Editing a nanobody against XisI

The target is the XisI protein from Nostocales, or possibly one domain of it: MDKLEKYRQIIVSIVEKHAKYKPSHGRIEALSICDQESDNYLLMDTGWDKTGRVHAVVFHVRIIDSKIYIEWDGTERGITTHIGT

The starting binder is a nanobody, numbered sequentially along its chain: QVQLQQSGGGLVQAGGSLRLSCAASGRTDDILAVGWFRQAPGKEREFVGGIYRVTRVTTYADSVRGRFTISRDDAKATVYLQMNSLKPEDTAVYYCATADANGYGFGDEDFDIWGQGTQVTVSS

Predicted starting complex, target first:
Amino acid sequence: MDKLEKYRQIIVSIVEKHAKYKPSHGRIEALSICDQESDNYLLMDTGWDKTGRVHAVVFHVRIIDSKIYIEWDGTERGITTHIGT
Amino acid sequence: QVQLQQSGGGLVQAGGSLRLSCAASGRTDDILAVGWFRQAPGKEREFVGGIYRVTRVTTYADSVRGRFTISRDDAKATVYLQMNSLKPEDTAVYYCATADANGYGFGDEDFDIWGQGTQVTVSS
């Protein structure tokens, strides 16, 4: 397995774990979007809470020219620890 | 808590197809991923392909990419390995296995529950 494919597996496992353990809050659901063709990996919150419509990127990771980019990271602890190590 | 029952397999001529099944029962909510592995006589067990439970992302070893496809039937709690364009070098015992939340990929160390194994024999 080459290094790039290993990074893809790590990134998808991060999405998987955050999607599995995301706290339920009202009618909000976590949506995972993992597109290996374009190398875009997102977790989103969507739905409704007591303040209205929720539609937000939780984090977004890309691979461009074999390099990993954190396009957005709204997680409390950050996701770079899992990727950098 | 999780039990895996494999089915399918057998003898097929080169160029043929087989579908293996891996049915899960018990506490399946804790499964991170299902992986397929194979072991030929005298060789180390190797990764074939896998599927994540929530994201449904699939990944495959280079040796089977484009020939093997993993799918899932949620109603039956069953993961399938569709093997097309089979070659004699695909002959092995095939295992399905489940990874728990501590894993980061599809290495042997990431998997804790294993199926009983299914023989696949591809004749030339």

All structures and changes in binding here are predicted, not measured.

The first mutant carries L32->D in the binder's CDR1, with Y104->W and G107->A in CDR3. L32 rests against target E16 and K17, Y104 only grazes the target, and G107 has no steady contact. Would these edits tighten or loosen the grip?

Result: Tighten it, by prediction, and this becomes the incumbent. D32 forms a salt bridge with target K20, despite lying near the like-charged E16. W104 settles against target K17 and H82, and A107 against Q9 and I10. The charge pairing and added packing could both help.

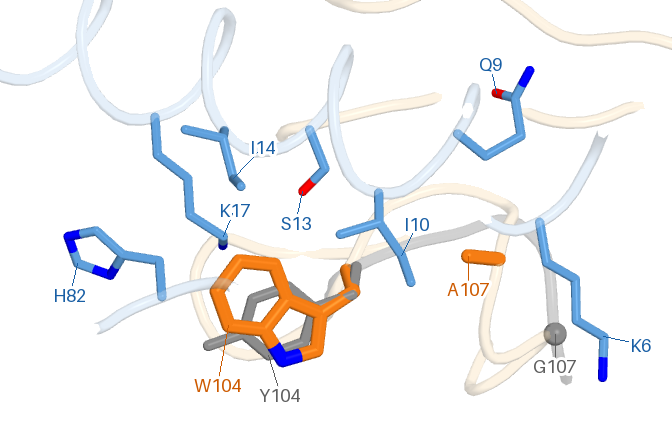
Y104->W and G107->A near target Q9, I10, K17 and H82, with old side chains gray, new ones orange and target residues blue. Only one of the repeated predictions is pictured each time, with dashes for its possible hydrogen bonds; a bond that most other predictions lack is treated as absent in the text.

Next come Y52->N and T58->S in CDR2. Y52 hydrogen-bonds to target Q9 and lies across V12, S13 and E16 on a helix, while T58's backbone bonds to target Q36. Keep or toss, binding-wise?

Result: Toss; predicted binding is far worse, with no reliable docking. Asparagine probably cannot cover the helix as a ring does, though T58->S may share the blame.

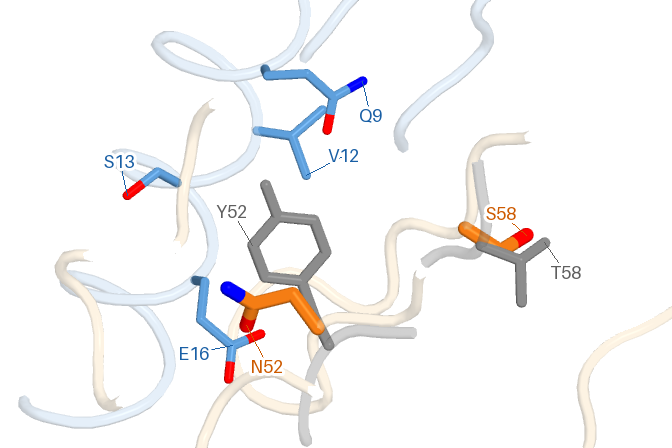
Y52->N and T58->S, overlaid on the incumbent's pose, with target Q9, V12, S13 and E16.

Take Y52->F with A101->P, G103->T and W104->F in CDR3. Y52 holds the helix as before, the backbones of A101 and G103 bond to target K17, and W104 touches K17 and H82. How would you characterise the outcome?

Result: Essentially unchanged predicted binding, so the incumbent stays. F52 loses the bonds to target Q9 but keeps the packing. Both backbone bonds to K17 survive, and F104 also reaches target I10, S13 and I14. Binder G105 and F106 gain backbone bonds as A107 loses its packing, so gains and losses may cancel.

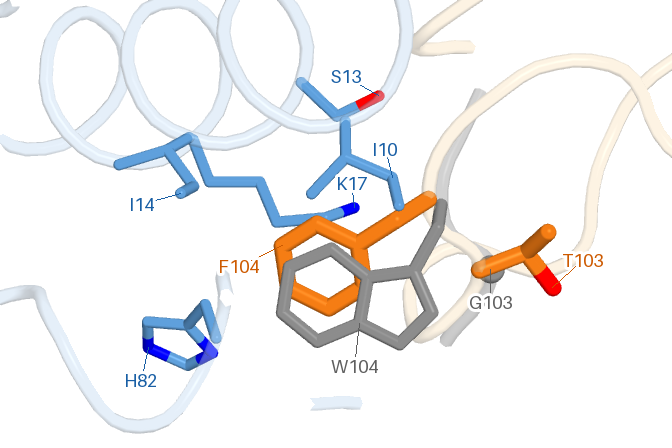
W104->F and G103->T among target I10, S13, I14, K17 and H82.

Now Y52->F joins R53->I, D100->G and A101->T. Besides Y52's helix contacts, R53 bonds through its backbone to target E16 and sits near the positive K20. D100 has no steady partner, and A101's backbone bonds to target K17. Can you tell whether this set damages the interface?

Result: No, it likely benefits binding, and we have a new incumbent. F52 still covers the helix, I53 keeps the backbone bond, G100 brushes target K17, and T101 adds contact with target Y21. Removing a positive charge beside K20 plausibly helps, though that edit is not tested alone.

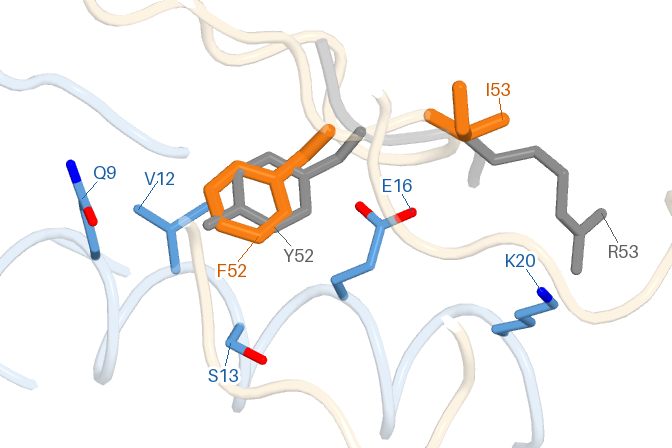
Y52->F and R53->I beside target Q9, V12, S13, E16 and K20.

Consider D30->E in CDR1 and F52->P. D30's backbone bonds to target K20, and F52 covers target V12, S13 and E16. Does this pair weaken the interaction?

Result: Yes, severely in the prediction, which finds no convincing complex. Proline removes the aromatic face and constrains the backbone, making it a likelier cause than the conservative D30->E.

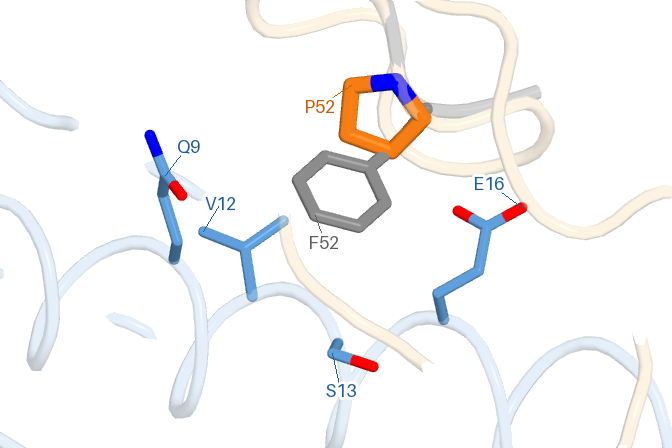
F52->P, overlaid on the incumbent's pose, with target Q9, V12, S13 and E16.

The next mutant has D29->Y in CDR1 and T58->A. The old residues make backbone hydrogen bonds, to target K20 and Q36 respectively. True or false: these edits change binding very little?

Result: False; predicted binding deteriorates sharply, and the binder cannot be placed with confidence. The contacts do not explain this, since either backbone bond could in principle survive a new side chain. The incumbent stands.

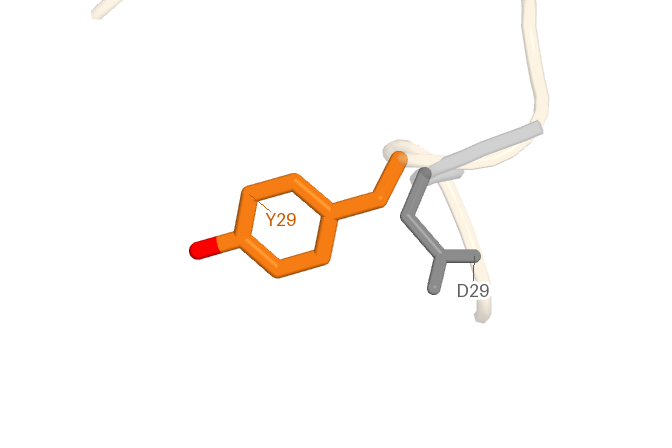
D29->Y, overlaid on the incumbent's pose, with no target residue close enough to draw.

What about V34->I in CDR1 with G103->T? V34 has no steady target contact, and G103's backbone bonds to target K17. Would the grip tighten or loosen?

Result: It is predicted to tighten, and both edits carry forward. I34 stays out of contact, and T103 retains the bond. Binder F47 now touches target M1, and binder G105 gains a backbone bond to target S13, as it did in the earlier mutant with T103. Threonine may steady CDR3, being less flexible than glycine.

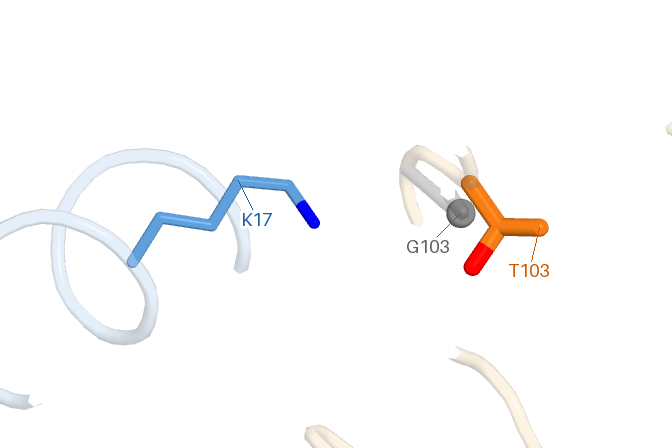
G103->T next to target K17.

Try D30->S with F111->Y in CDR3. D30 has its backbone bond to target K20, while F111 makes no lasting contact. Keep or toss?

Result: Toss; computed binding worsens. S30 only skims K20, and Y111 finds no partner. Losing the bond, along with a negative charge near that lysine, may be the cost.

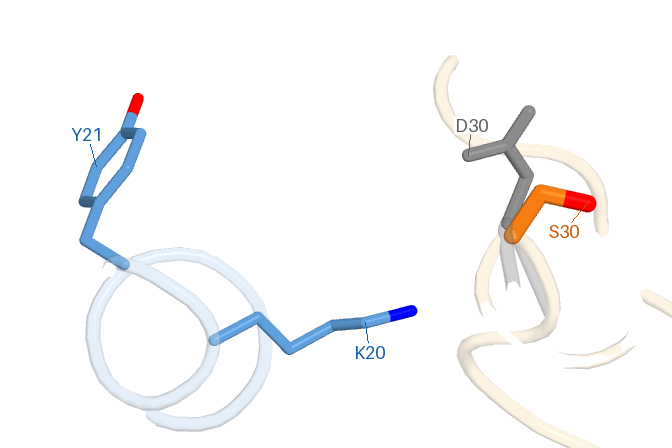
D30->S near target K20 and Y21.

Here D30->S comes with I31->E, F52->D and A107->P. The backbones of D30 and I31 bond to target K20, F52 lies on the helix, and A107 now touches target K6. Characterise the effect on binding.

Result: Greatly impaired in the model, with no dependable binding arrangement. Aspartate at 52 would put a negative charge against target V12 and E16, a probable mismatch, although the other edits could contribute.

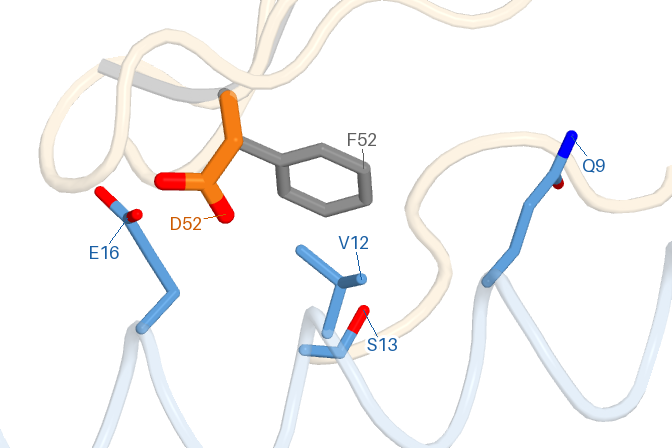
F52->D, overlaid on the incumbent's pose, with target Q9, V12, S13 and E16.

Turn to T101->Q and W104->N. T101 bonds through its backbone to target K17 and touches Y21, while W104 nestles among target S13, I14, K17 and H82. Would you say these edits damage the interface?

Result: Yes, binding likely suffers badly, and no trustworthy pose emerges. A small polar amide would leave much of that patch bare. This fits the tolerance of phenylalanine at 104, though T101->Q is not cleared.

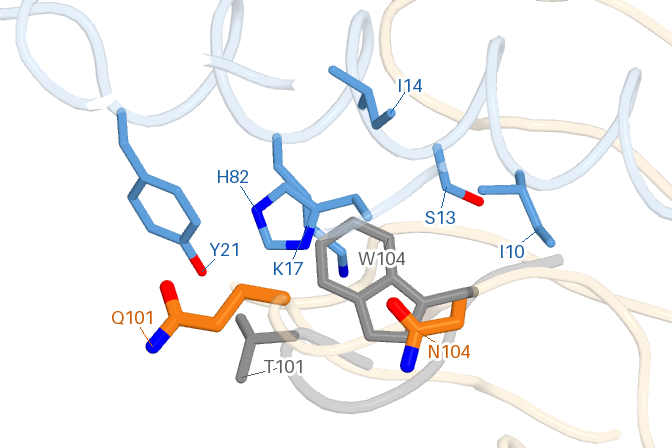
W104->N and T101->Q, overlaid on the incumbent's pose, with target I10, I14, K17, Y21 and H82.

Further along CDR3 are F106->S and A107->Y. F106 leans on target Q9 and bonds to it through the backbone, and A107 meets target K6. Does this mutant weaken the interaction?

Result: Yes, the predicted interaction weakens greatly, leaving the docking uncertain. Serine gives up the ring's packing, and tyrosine may be too bulky for alanine's place. Either could be responsible.

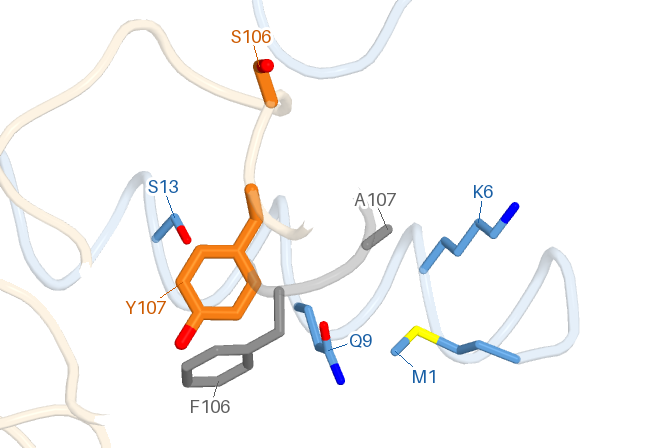
A107->Y and F106->S, overlaid on the incumbent's pose, with target M1, K6, Q9 and S13.

Now combine F52->L, T55->V, N102->D and G105->N. F52 covers the helix, and T55 touches target V15 and C34 while bonding to E16 through both side chain and backbone. N102 grazes target K17, and G105's backbone bonds to target S13. True or false: binding hardly changes?

Result: False; modelled binding is much poorer, without a credible complex. Valine matches threonine's shape but lacks the hydroxyl that bonds to E16. That is one plausible cause, alongside the lost ring at 52 and possible crowding at 105.

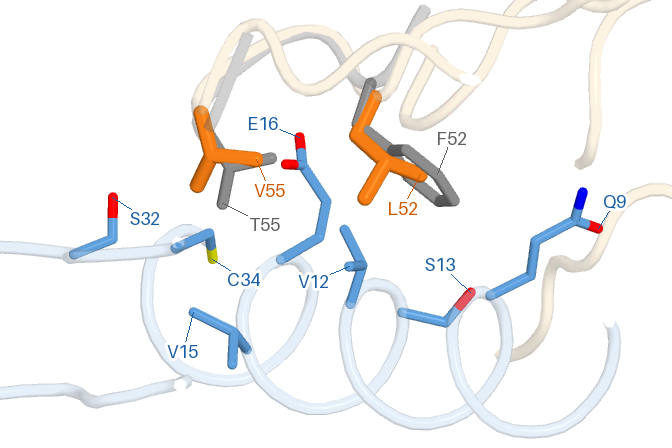
T55->V and F52->L, overlaid on the incumbent's pose, with target V12, S13, V15, E16 and C34.

Within CDR2, take V54->I, T55->I and V57->H. V54 and T55 both press against and bond to target E16, and V57 sits against target V12, C34 and Q36. Tighter grip or looser?

Result: Far looser, the prediction says, with no settled placement. The hydroxyl at 55 is gone again, and all three side chains grow, perhaps overfilling a snug site.

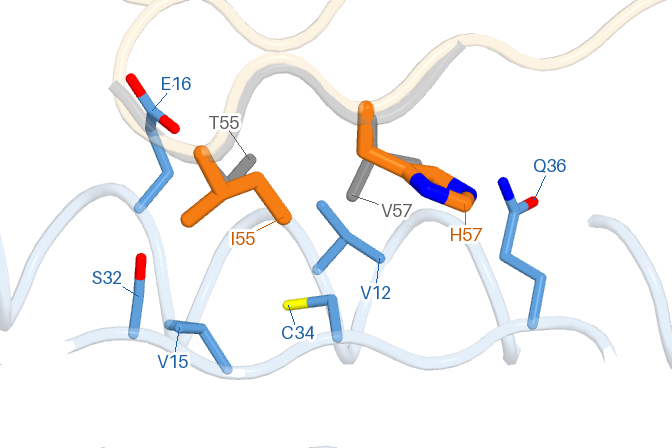
T55->I and V57->H, overlaid on the incumbent's pose, with target V12, V15, E16, C34 and Q36.

Another mutant carries D32->N, F52->R, V54->Y and T58->L. D32 forms salt bridges with target K17 and K20, F52 and V54 lie against the helix at target E16, and T58's backbone bonds to target Q36. Is this one to keep or toss?

Result: Toss; expected binding falls steeply, and no pose is reliable. Neutral asparagine cannot form the salt bridges, and arginine and tyrosine may fit poorly against the helix. Their effects cannot be separated.

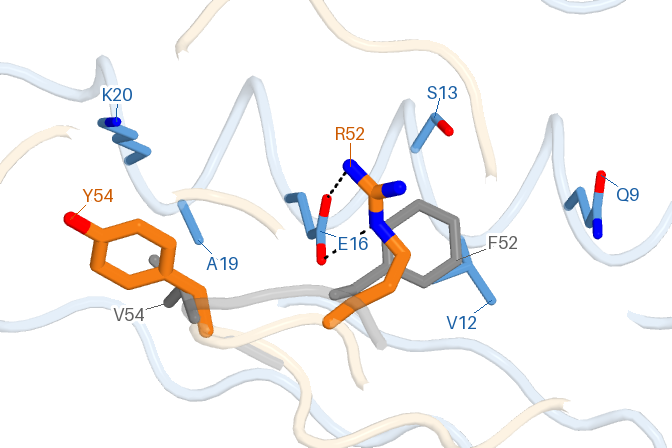
F52->R and V54->Y beside target V12, S13, E16, A19 and K20.

Consider F111->Y with D112->L, at the end of CDR3. Neither old residue touches the target steadily. How would you characterise the binding outcome?

Result: Improved predicted binding, making this the incumbent. Neither new residue makes steady contact, so the effect is presumably indirect. Binder F37, F47 and V54 gain packing on target M1, Q9 and A19 respectively, while binder D29 and I31 lose their bonds to target K20. Y111's presence here makes D30->S the likelier culprit in their earlier pairing.

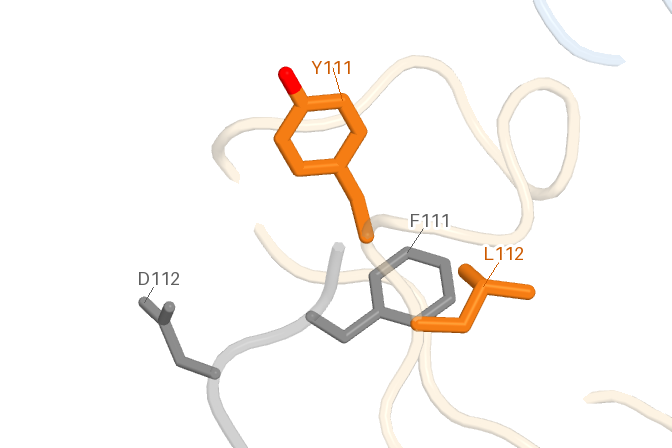
F111->Y and D112->L, with no target residue close enough to draw.

Take F52->D with G105->L. F52 spans target V12, S13 and E16, and G105's backbone bonds to target S13. Can you tell whether the interface is damaged?

Result: Yes, binding likely suffers greatly, with no confident docking. Aspartate again replaces a ring beside an acidic target residue, and leucine may not fit where glycine approaches the helix.

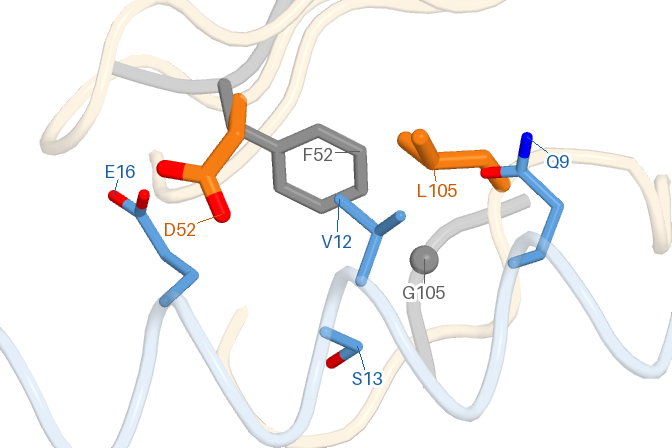
F52->D and G105->L, overlaid on the incumbent's pose, with target Q9, V12, S13 and E16.

The best design therefore retains L32->D, V34->I, Y52->F, R53->I, D100->G, A101->T, G103->T, Y104->W, G107->A, F111->Y and D112->L. It has a confidently modelled interface and is predicted to bind far better than the start.

Its sequence is: QVQLQQSGGGLVQAGGSLRLSCAASGRTDDIDAIGWFRQAPGKEREFVGGIFIVTRVTTYADSVRGRFTISRDDAKATVYLQMNSLKPEDTAVYYCATAGTNTWGFADEDYLIWGQGTQVTVSS

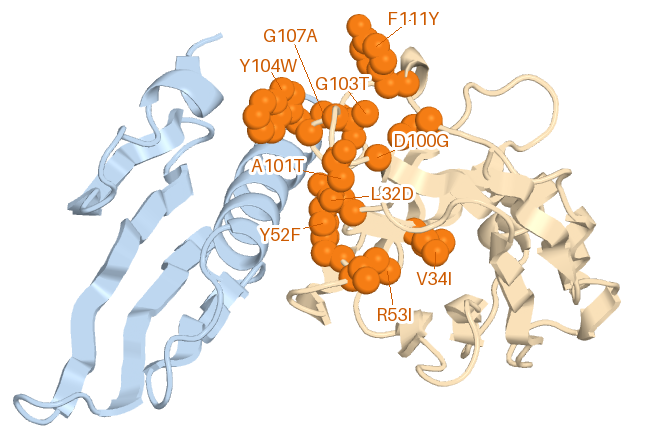
The whole final complex, with the target pale blue, the binder pale orange and the changed side chains as orange spheres.

So what does this target want? The predictions favor a binder that clasps the helix running through target Q9 to K20 with CDR2 and CDR3. They favor an aromatic ring at binder 52 over target V12, S13 and E16, and another at 104 against target I10, I14, K17 and H82. Aspartate at binder 32 pairs with target K17 and K20, and uncharged isoleucine at 53 avoids repelling K20. Target E16 is held by the backbone of binder 53 to 55 and the hydroxyl of T55, with compact valines at 54 and 57. In CDR3, T101, T103 and G105 make backbone bonds to target K17 and S13, while F106 and a small A107 cover Q9 and K6.

The predictions argue against non-aromatic residues at binder 52 or 104, losing the hydroxyl at 55, adding bulk at 105 or 107, and replacing D30 or T58. Since every mutant combines edits, these preferences are inferred from patterns and are not established for any single position.